The starting design was a nanobody that sat against a helix of the antitoxin StbD, touching the target with all three of its CDR loops.

Target sequence: MANSFTARRQASLDQAERTGRANYHVAVSSRRTSSGTVPTLKVTRLSDERVIYPFQGHADMPFFENAQAAEDYAQAYGLQLVDGDIAVPE

Starting nanobody: QVQLQESGGGLVQPGGSLRLSCAASGFTSSILIMNWVRQAPGEGREWVSSILLKSGKKYYADSVKGRFTIARDNVKNTLYLLMDSLKSDDTAVYYCANPGISRYSGRSYFDSWGQGTQVTVSS

A model of the two together, with the target as the first chain:
Amino acid sequence: MANSFTARRQASLDQAERTGRANYHVAVSSRRTSSGTVPTLKVTRLSDERVIYPFQGHADMPFFENAQAAEDYAQAYGLQLVDGDIAVPE
Amino acid sequence: QVQLQESGGGLVQPGGSLRLSCAASGFTSSILIMNWVRQAPGEGREWVSSILLKSGKKYYADSVKGRFTIARDNVKNTLYLLMDSLKSDDTAVYYCANPGISRYSGRSYFDSWGQGTQVTVSS
Repeated sequence: MANSFTARRQASLDQAERTGRANYHVAVSSRRTSSGTVPTLKVTRLSDERVIYPFQGHADMPFFENAQAAEDYAQAYGLQLVDGDIAVPE
Repeated sequence: QVQLQESGGGLVQPGGSLRLSCAASGFTSSILIMNWVRQAPGEGREWVSSILLKSGKKYYADSVKGRFTIARDNVKNTLYLLMDSLKSDDTAVYYCANPGISRYSGRSYFDSWGQGTQVTVSS
């Protein structure tokens, strides 16, 4: 049991290191407003604790009809920002 | 750098249909979200639709819901906007866009976009 669990965990860590995404934290949430549900997002590069998102001048995300839609969008945008930072580190 | 080119706009009567296309080239493997936005004369840009490329989930502004459909051809890296039941309020330049922002570039929500395609709905 411990060996199987450890091996599965190691394989998952190896995949994350190959993509480089393990060096990031993507925090997603949402907030209900009168105009719809607004996504919230914070992306942090863990190696140097740099905040990748939000940043000055970033675009607004759309308003959505519910929390799941907003969080799905924010998650995808967060991962896109992570992949972009991996390709051209800032 | 992602390069986007819209096409398929034109003049149609109210109630008509159009299909817009967005061809993507360049560094497209990192794109996870594609948007359609539009800008009517004298107005700001208005979000129209989004697609999440991994899950295939699609979202629409209330003003177009039920009339427009966003779609993607994964083989050709082509994004479509199928527009039905067009109204005069849909007259605008339509852009496809990727919301990628580098903090060093200071770019806006529409960091990668095409030149736009004009849609005109008039009787």

Every structure and binding effect described here came from computation, not measurement. Residues are numbered sequentially along each chain, not by an antibody scheme.

In the binder's CDR1, Leu32 and Ile33 covered the target helix from Tyr73 to Gln80. In CDR2, Ser50 and Leu52 leaned on target Tyr73, while Lys57 and Tyr59 made polar contacts with target Asp72. From CDR3, Asn98 hydrogen-bonded to target Gln80, and Pro99 rested on target Tyr77. Each variant was built on the best design so far, which we will call the template.

First, a note on Leu52Tyr + Tyr109Arg: predicted binding went down sharply. Binder Leu52 had nestled against target Asp72, Tyr73 and Ala76, whereas binder Tyr109 only grazed target Ala59. The variant could not be placed reliably, so crowding by the larger ring at 52 was only a possibility.

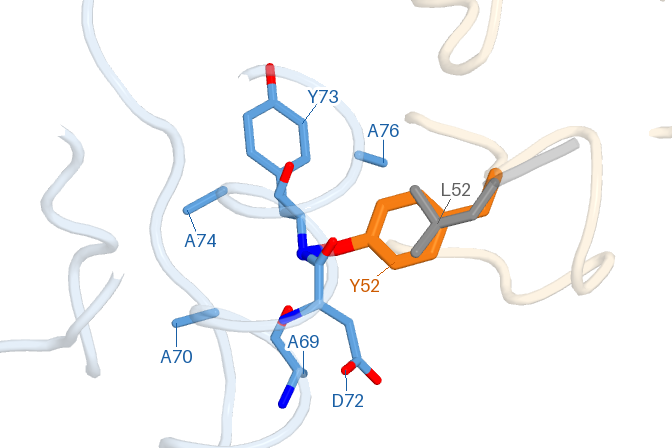
Leu52Tyr near target Asp72, Tyr73 and Ala76, with the old side chain in gray, the new one in orange and target residues in blue. Here and below, any dashes link polar atoms that lie close in one sampled model; the description keeps to bonds found in a majority of the models.

When Ser50Tyr + Ser108Gly was assessed, it was predicted to bind more strongly than the template. The binder's Ser50 had touched only target Tyr73. Tyrosine also reached target Phe64 and hydrogen-bonded to the backbone of Ala69 and Tyr73, plausibly filling an aromatic hollow that serine left open. Binder Gly108 formed a backbone hydrogen bond with target Gly57, and the pose shifted. Both mutations entered the template.

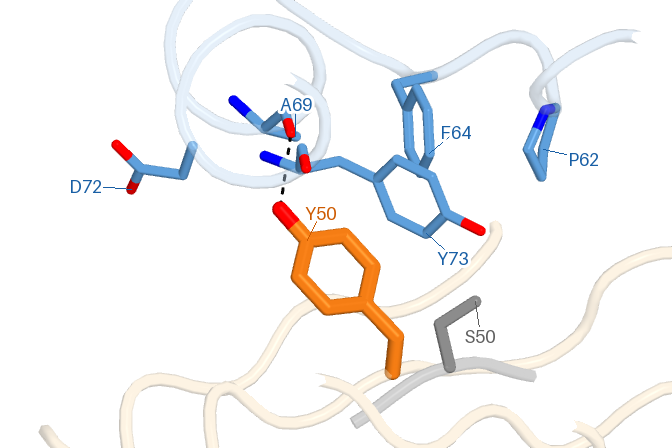
Ser50Tyr among target Phe64, Ala69 and Tyr73.

Consider Leu32Thr + Arg103Leu. Relative to the template, predicted affinity was lowered. Binder Thr32 added hydrogen bonds to target Ala76 and Gln80 but gave up leucine's packing against target Leu79, and its neighbor Ile33 lost a backbone bond to Gln80. Binder Leu103 kept arginine's contact with target Phe55 and removed a positive charge near target Arg50. Apparently the gains did not cover the losses.

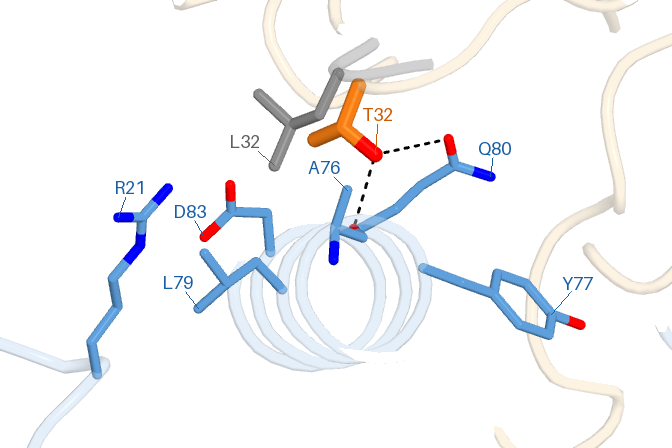
Leu32Thr beside target Ala76, Leu79 and Gln80.

Judged against the template, the modelled hold of Tyr50His + Phe110Trp was far looser. Binder Tyr50 had spanned target Phe64 and Tyr73, while binder Phe110 only brushed target Ala59 and Tyr73. No dependable pose emerged to show whether the smaller, more polar histidine or the bulkier tryptophan was responsible.

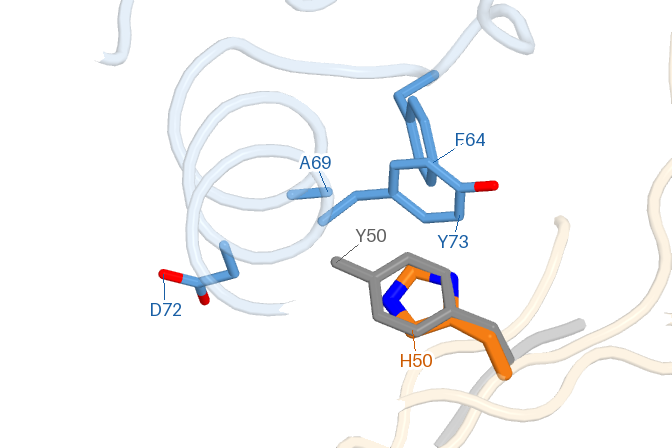
Tyr50His with target Phe64, Ala69 and Tyr73.

With Lys57His + Pro99Trp, computed binding went down steeply. Binder Lys57 had formed a salt bridge with target Asp72, and binder Pro99 had lain against target Tyr77. The new arrangement was uncertain, but a mostly neutral histidine would be a poor charge partner, and tryptophan may not have fitted in proline's space.

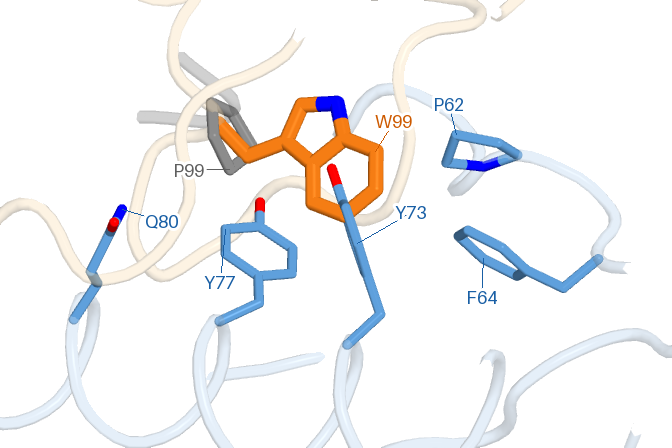
Pro99Trp, laid onto the template's pose, near target Tyr73, Tyr77 and Gln80.

The Gly100Lys + Ser102Thr variant was expected to bind less strongly than the template. Binder Gly100 had hydrogen-bonded through its backbone to target Gln80; lysine lost that bond and merely skimmed the helix. Binder position 102 stayed marginal, trading a light touch on target Leu81 for one on Gly84. The lost bond seemed the likelier cost.

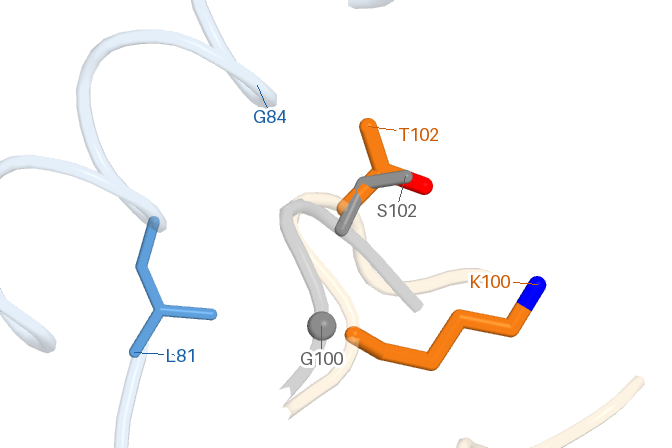
Gly100Lys + Ser102Thr near target Leu81 and Gly84.

Now consider Lys57Tyr. Predicted affinity was greatly lowered relative to the template. This lone mutation removed the binder's positive charge facing target Asp72, and no trustworthy pose remained. That suggested the salt bridge mattered, although the ring's bulk could also have hurt.

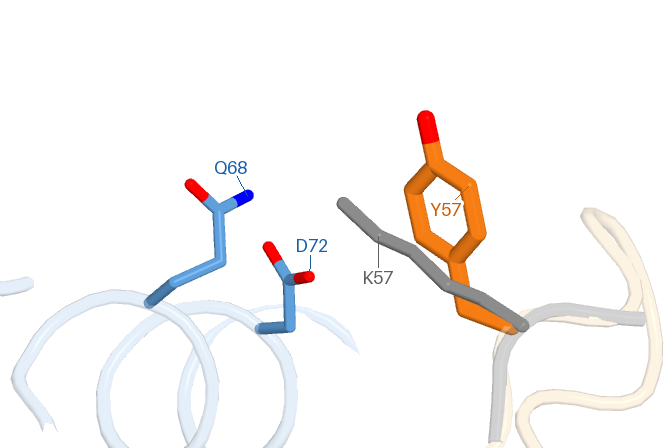
Lys57Tyr, laid onto the template's pose, beside target Gln68 and Asp72.

Against the template, Leu52Tyr + Pro99Met had a much looser predicted hold. Binder Leu52 had rested on target Asp72 and binder Pro99 on target Tyr77, and where their replacements sat was unresolved. Both positions may have had little spare room, but neither mutation was tested alone.

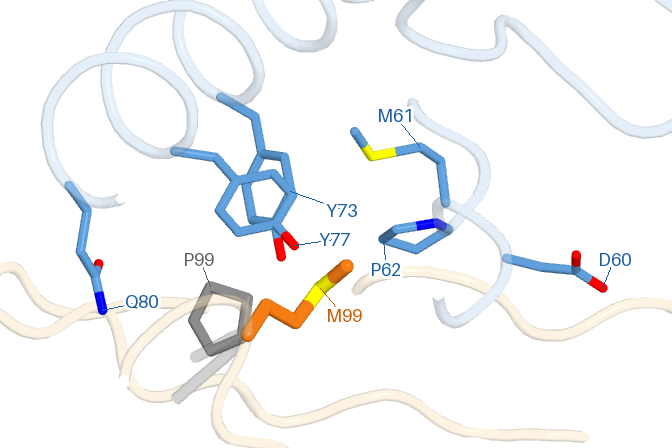
Pro99Met among target Pro62, Tyr73, Tyr77 and Gln80.

A note on Asn98Ser + Pro99Leu: modelled binding went down a long way. The binder's shorter Ser98 lost asparagine's hydrogen bond to target Gln80. Its Leu99 lay against target Phe55 and Leu81 instead of Tyr77, and the nanobody adopted a different pose. The original pair probably helped seat CDR3 on the helix.

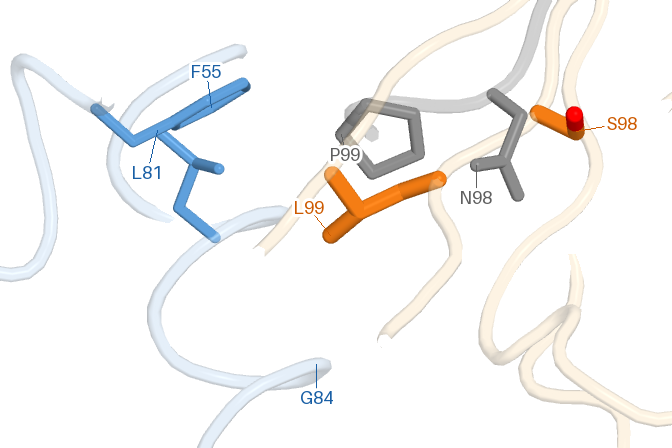
Asn98Ser + Pro99Leu near target Phe55, Leu81 and Gly84, with the old binder laid onto the new pose.

Assessed for binding, Ser30Tyr was predicted to do about as well as the template. Binder Ser30 had scarcely reached target Gln80 and Asp83, whereas tyrosine settled against target Asp83 and Ala87. Extra contact at this edge seemed to add little, and the mutation was not kept.

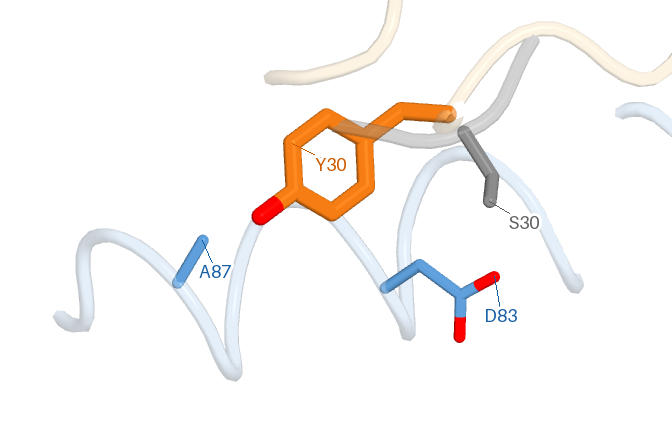
Ser30Tyr beside target Asp83 and Ala87.

Take Gly108Met. Computed affinity was neither clearly raised nor lowered. Methionine lost the backbone bond to target Gly57 and only brushed target Ala59, while binder Arg103 and Phe110 picked up contacts with target Ile52 and Pro62, respectively. Either the bond was dispensable or the new packing offset it. The template kept glycine.

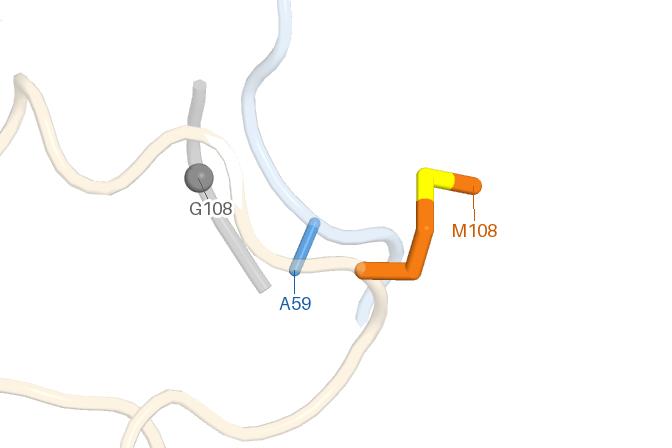
Gly108Met near target Ala59, with the old binder laid onto the new pose.

Judged against the template, the predicted hold of Gly106Ser + Gly108Met was about equally firm. Binder position 106 lost its faint touch on target Phe55, and Met108 again went without the bond to target Gly57. This stretch of CDR3 appeared fairly tolerant, but neither mutation was adopted.

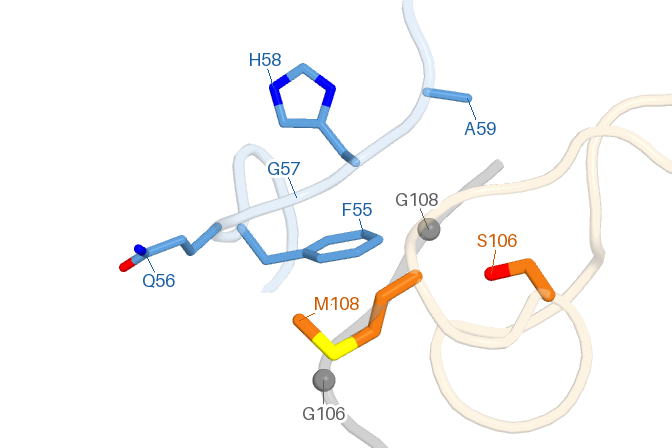
Gly106Ser + Gly108Met along the target from Phe55 to Ala59.

For Leu52Ile + Gly108Glu, predicted binding went down. Binder Ile52 stayed on target Asp72 and added Ala76, while binder Glu108 lost the bond to target Gly57 and found no steady partner. Methionine had lost that bond harmlessly, so the cost may have come from glutamate's charge or isoleucine's branched shape.

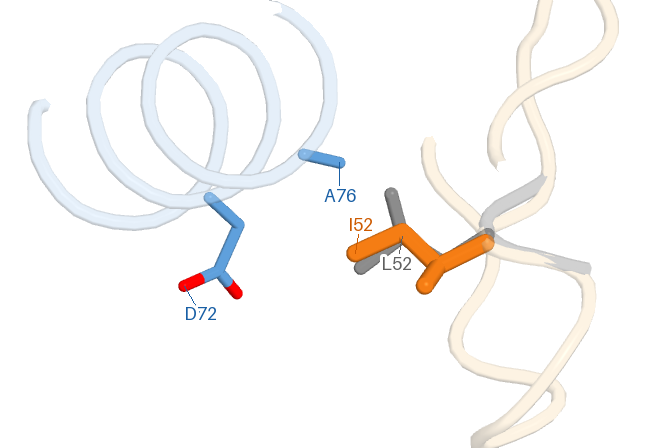
Leu52Ile beside target Asp72 and Ala76.

When Ile33Val + Ile101Phe was assessed, it was computed to bind more strongly than the template. The binder's smaller Val33 let go of target Tyr77 but kept Tyr73, Ala76 and the backbone bond to Gln80. Binder Phe101 lay against target Gln80, as isoleucine had. These contacts did not explain the gain, and both mutations were carried forward.

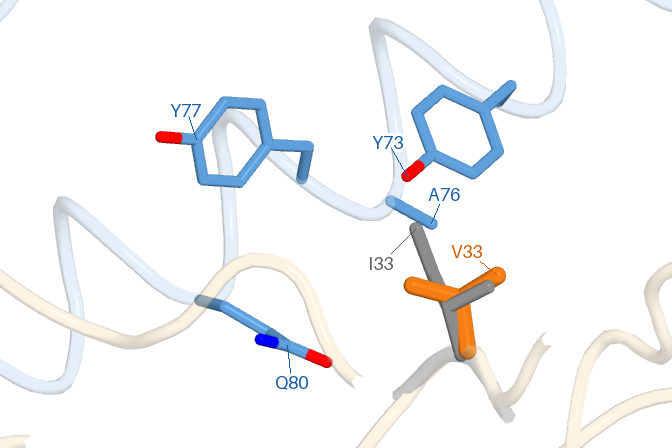
Ile33Val with target Tyr73, Ala76, Tyr77 and Gln80.

Consider Tyr50Ser + Phe101Ile. Relative to the template, expected affinity was greatly lowered. Binder Ser50 still touched target Tyr73 but lost Phe64, Ala69 and the hydrogen bonds to the target's backbone. Binder Tyr59 also lost its grip on target Asp72, and some new packing nearby did not compensate. Since binder position 101 stayed on target Gln80, the missing tyrosine was the likelier cause.

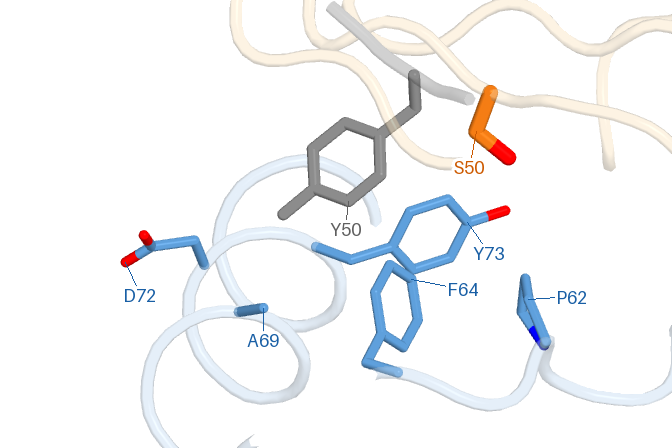
Tyr50Ser among target Phe64, Ala69, Asp72 and Tyr73.

Beside the template, Tyr50Met + Gly100Thr had a looser modelled hold. Binder Met50 preserved the packing against target Phe64, Ala69 and Tyr73, but had no hydroxyl for the hydrogen bonds. Binder Thr100 lost glycine's backbone bond to target Gln80. Either loss of polar contact could have accounted for the decline.

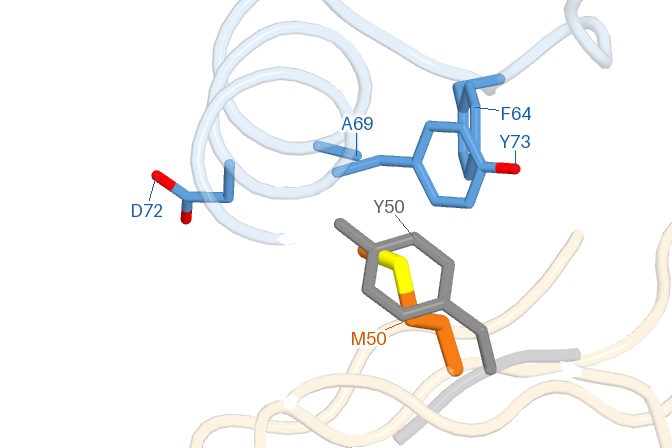
Tyr50Met beside target Phe64, Ala69 and Tyr73.

A note on Lys54Asp: predicted binding went up. Neither residue at binder position 54 made steady contact with the target, yet binder Tyr109 now settled against target Asp60, Met61 and Pro62. Lysine had approached target Arg21 in some earlier models, though not in this template, so a negative charge may have suited the neighborhood better. The effect appeared indirect, and the mutation joined the template.

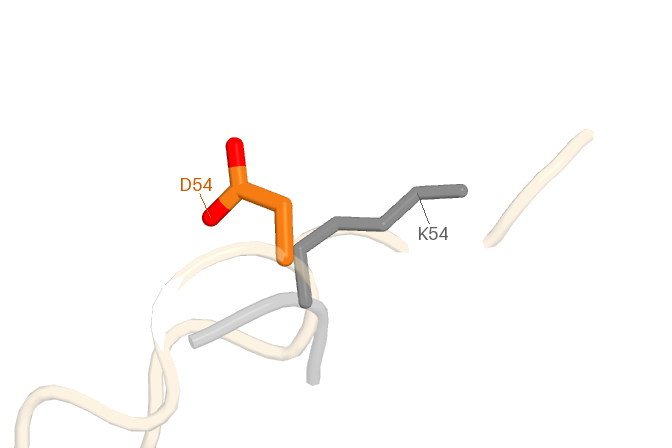
Lys54Asp, with no target residue close enough to draw.

The Phe101His variant was predicted to bind about as strongly as the template. The binder's histidine lay against target Gln80 just as phenylalanine had, suggesting that a more polar ring served equally well over this amide side chain. Phenylalanine stayed.

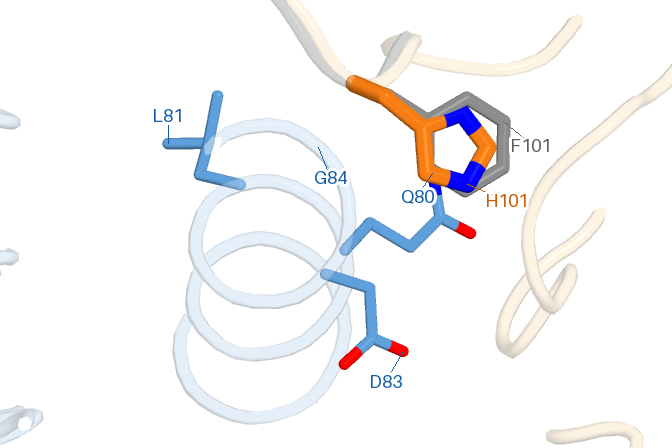
Phe101His near target Gln80, Leu81, Asp83 and Gly84.

The best design overall therefore carried Ile33Val + Ser50Tyr + Lys54Asp + Ile101Phe + Ser108Gly. It was predicted to bind far better than the start, with a confidently modelled interface.

Its sequence: QVQLQESGGGLVQPGGSLRLSCAASGFTSSILVMNWVRQAPGEGREWVSYILLDSGKKYYADSVKGRFTIARDNVKNTLYLLMDSLKSDDTAVYYCANPGFSRYSGRGYFDSWGQGTQVTVSS

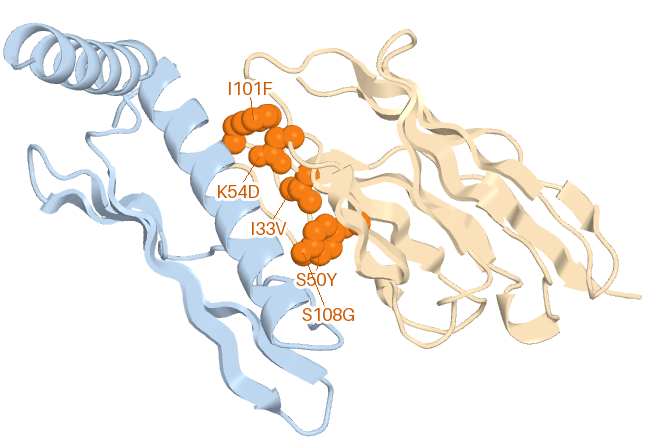
The whole final complex, with the target in pale blue, the binder in pale orange and the side chains that differ from the start as orange spheres.

So what did this target want? The predictions favored a binder that gripped its helix at both ends of the contact patch. At one end, they favored tyrosine at binder position 50, offering a ring to target Phe64 and Tyr73 and a hydroxyl to the nearby backbone, with positive Lys57 and hydrogen-bonding Tyr59 facing target Asp72. At the other, they favored surrounding target Gln80 with the binder's Asn98, the backbone of Gly100 and a ring at 101, alongside aliphatic Leu32 and Val33. They also preferred aspartate to lysine at binder position 54.

The same predictions argued against trading away binder Lys57 and, on the evidence of paired mutations only, against replacing Tyr50, putting larger residues at 52 or 99, or adding a side chain at 100. Binder positions 30, 106 and 108 tolerated some change, but the predictions offered no reward for extra bulk there.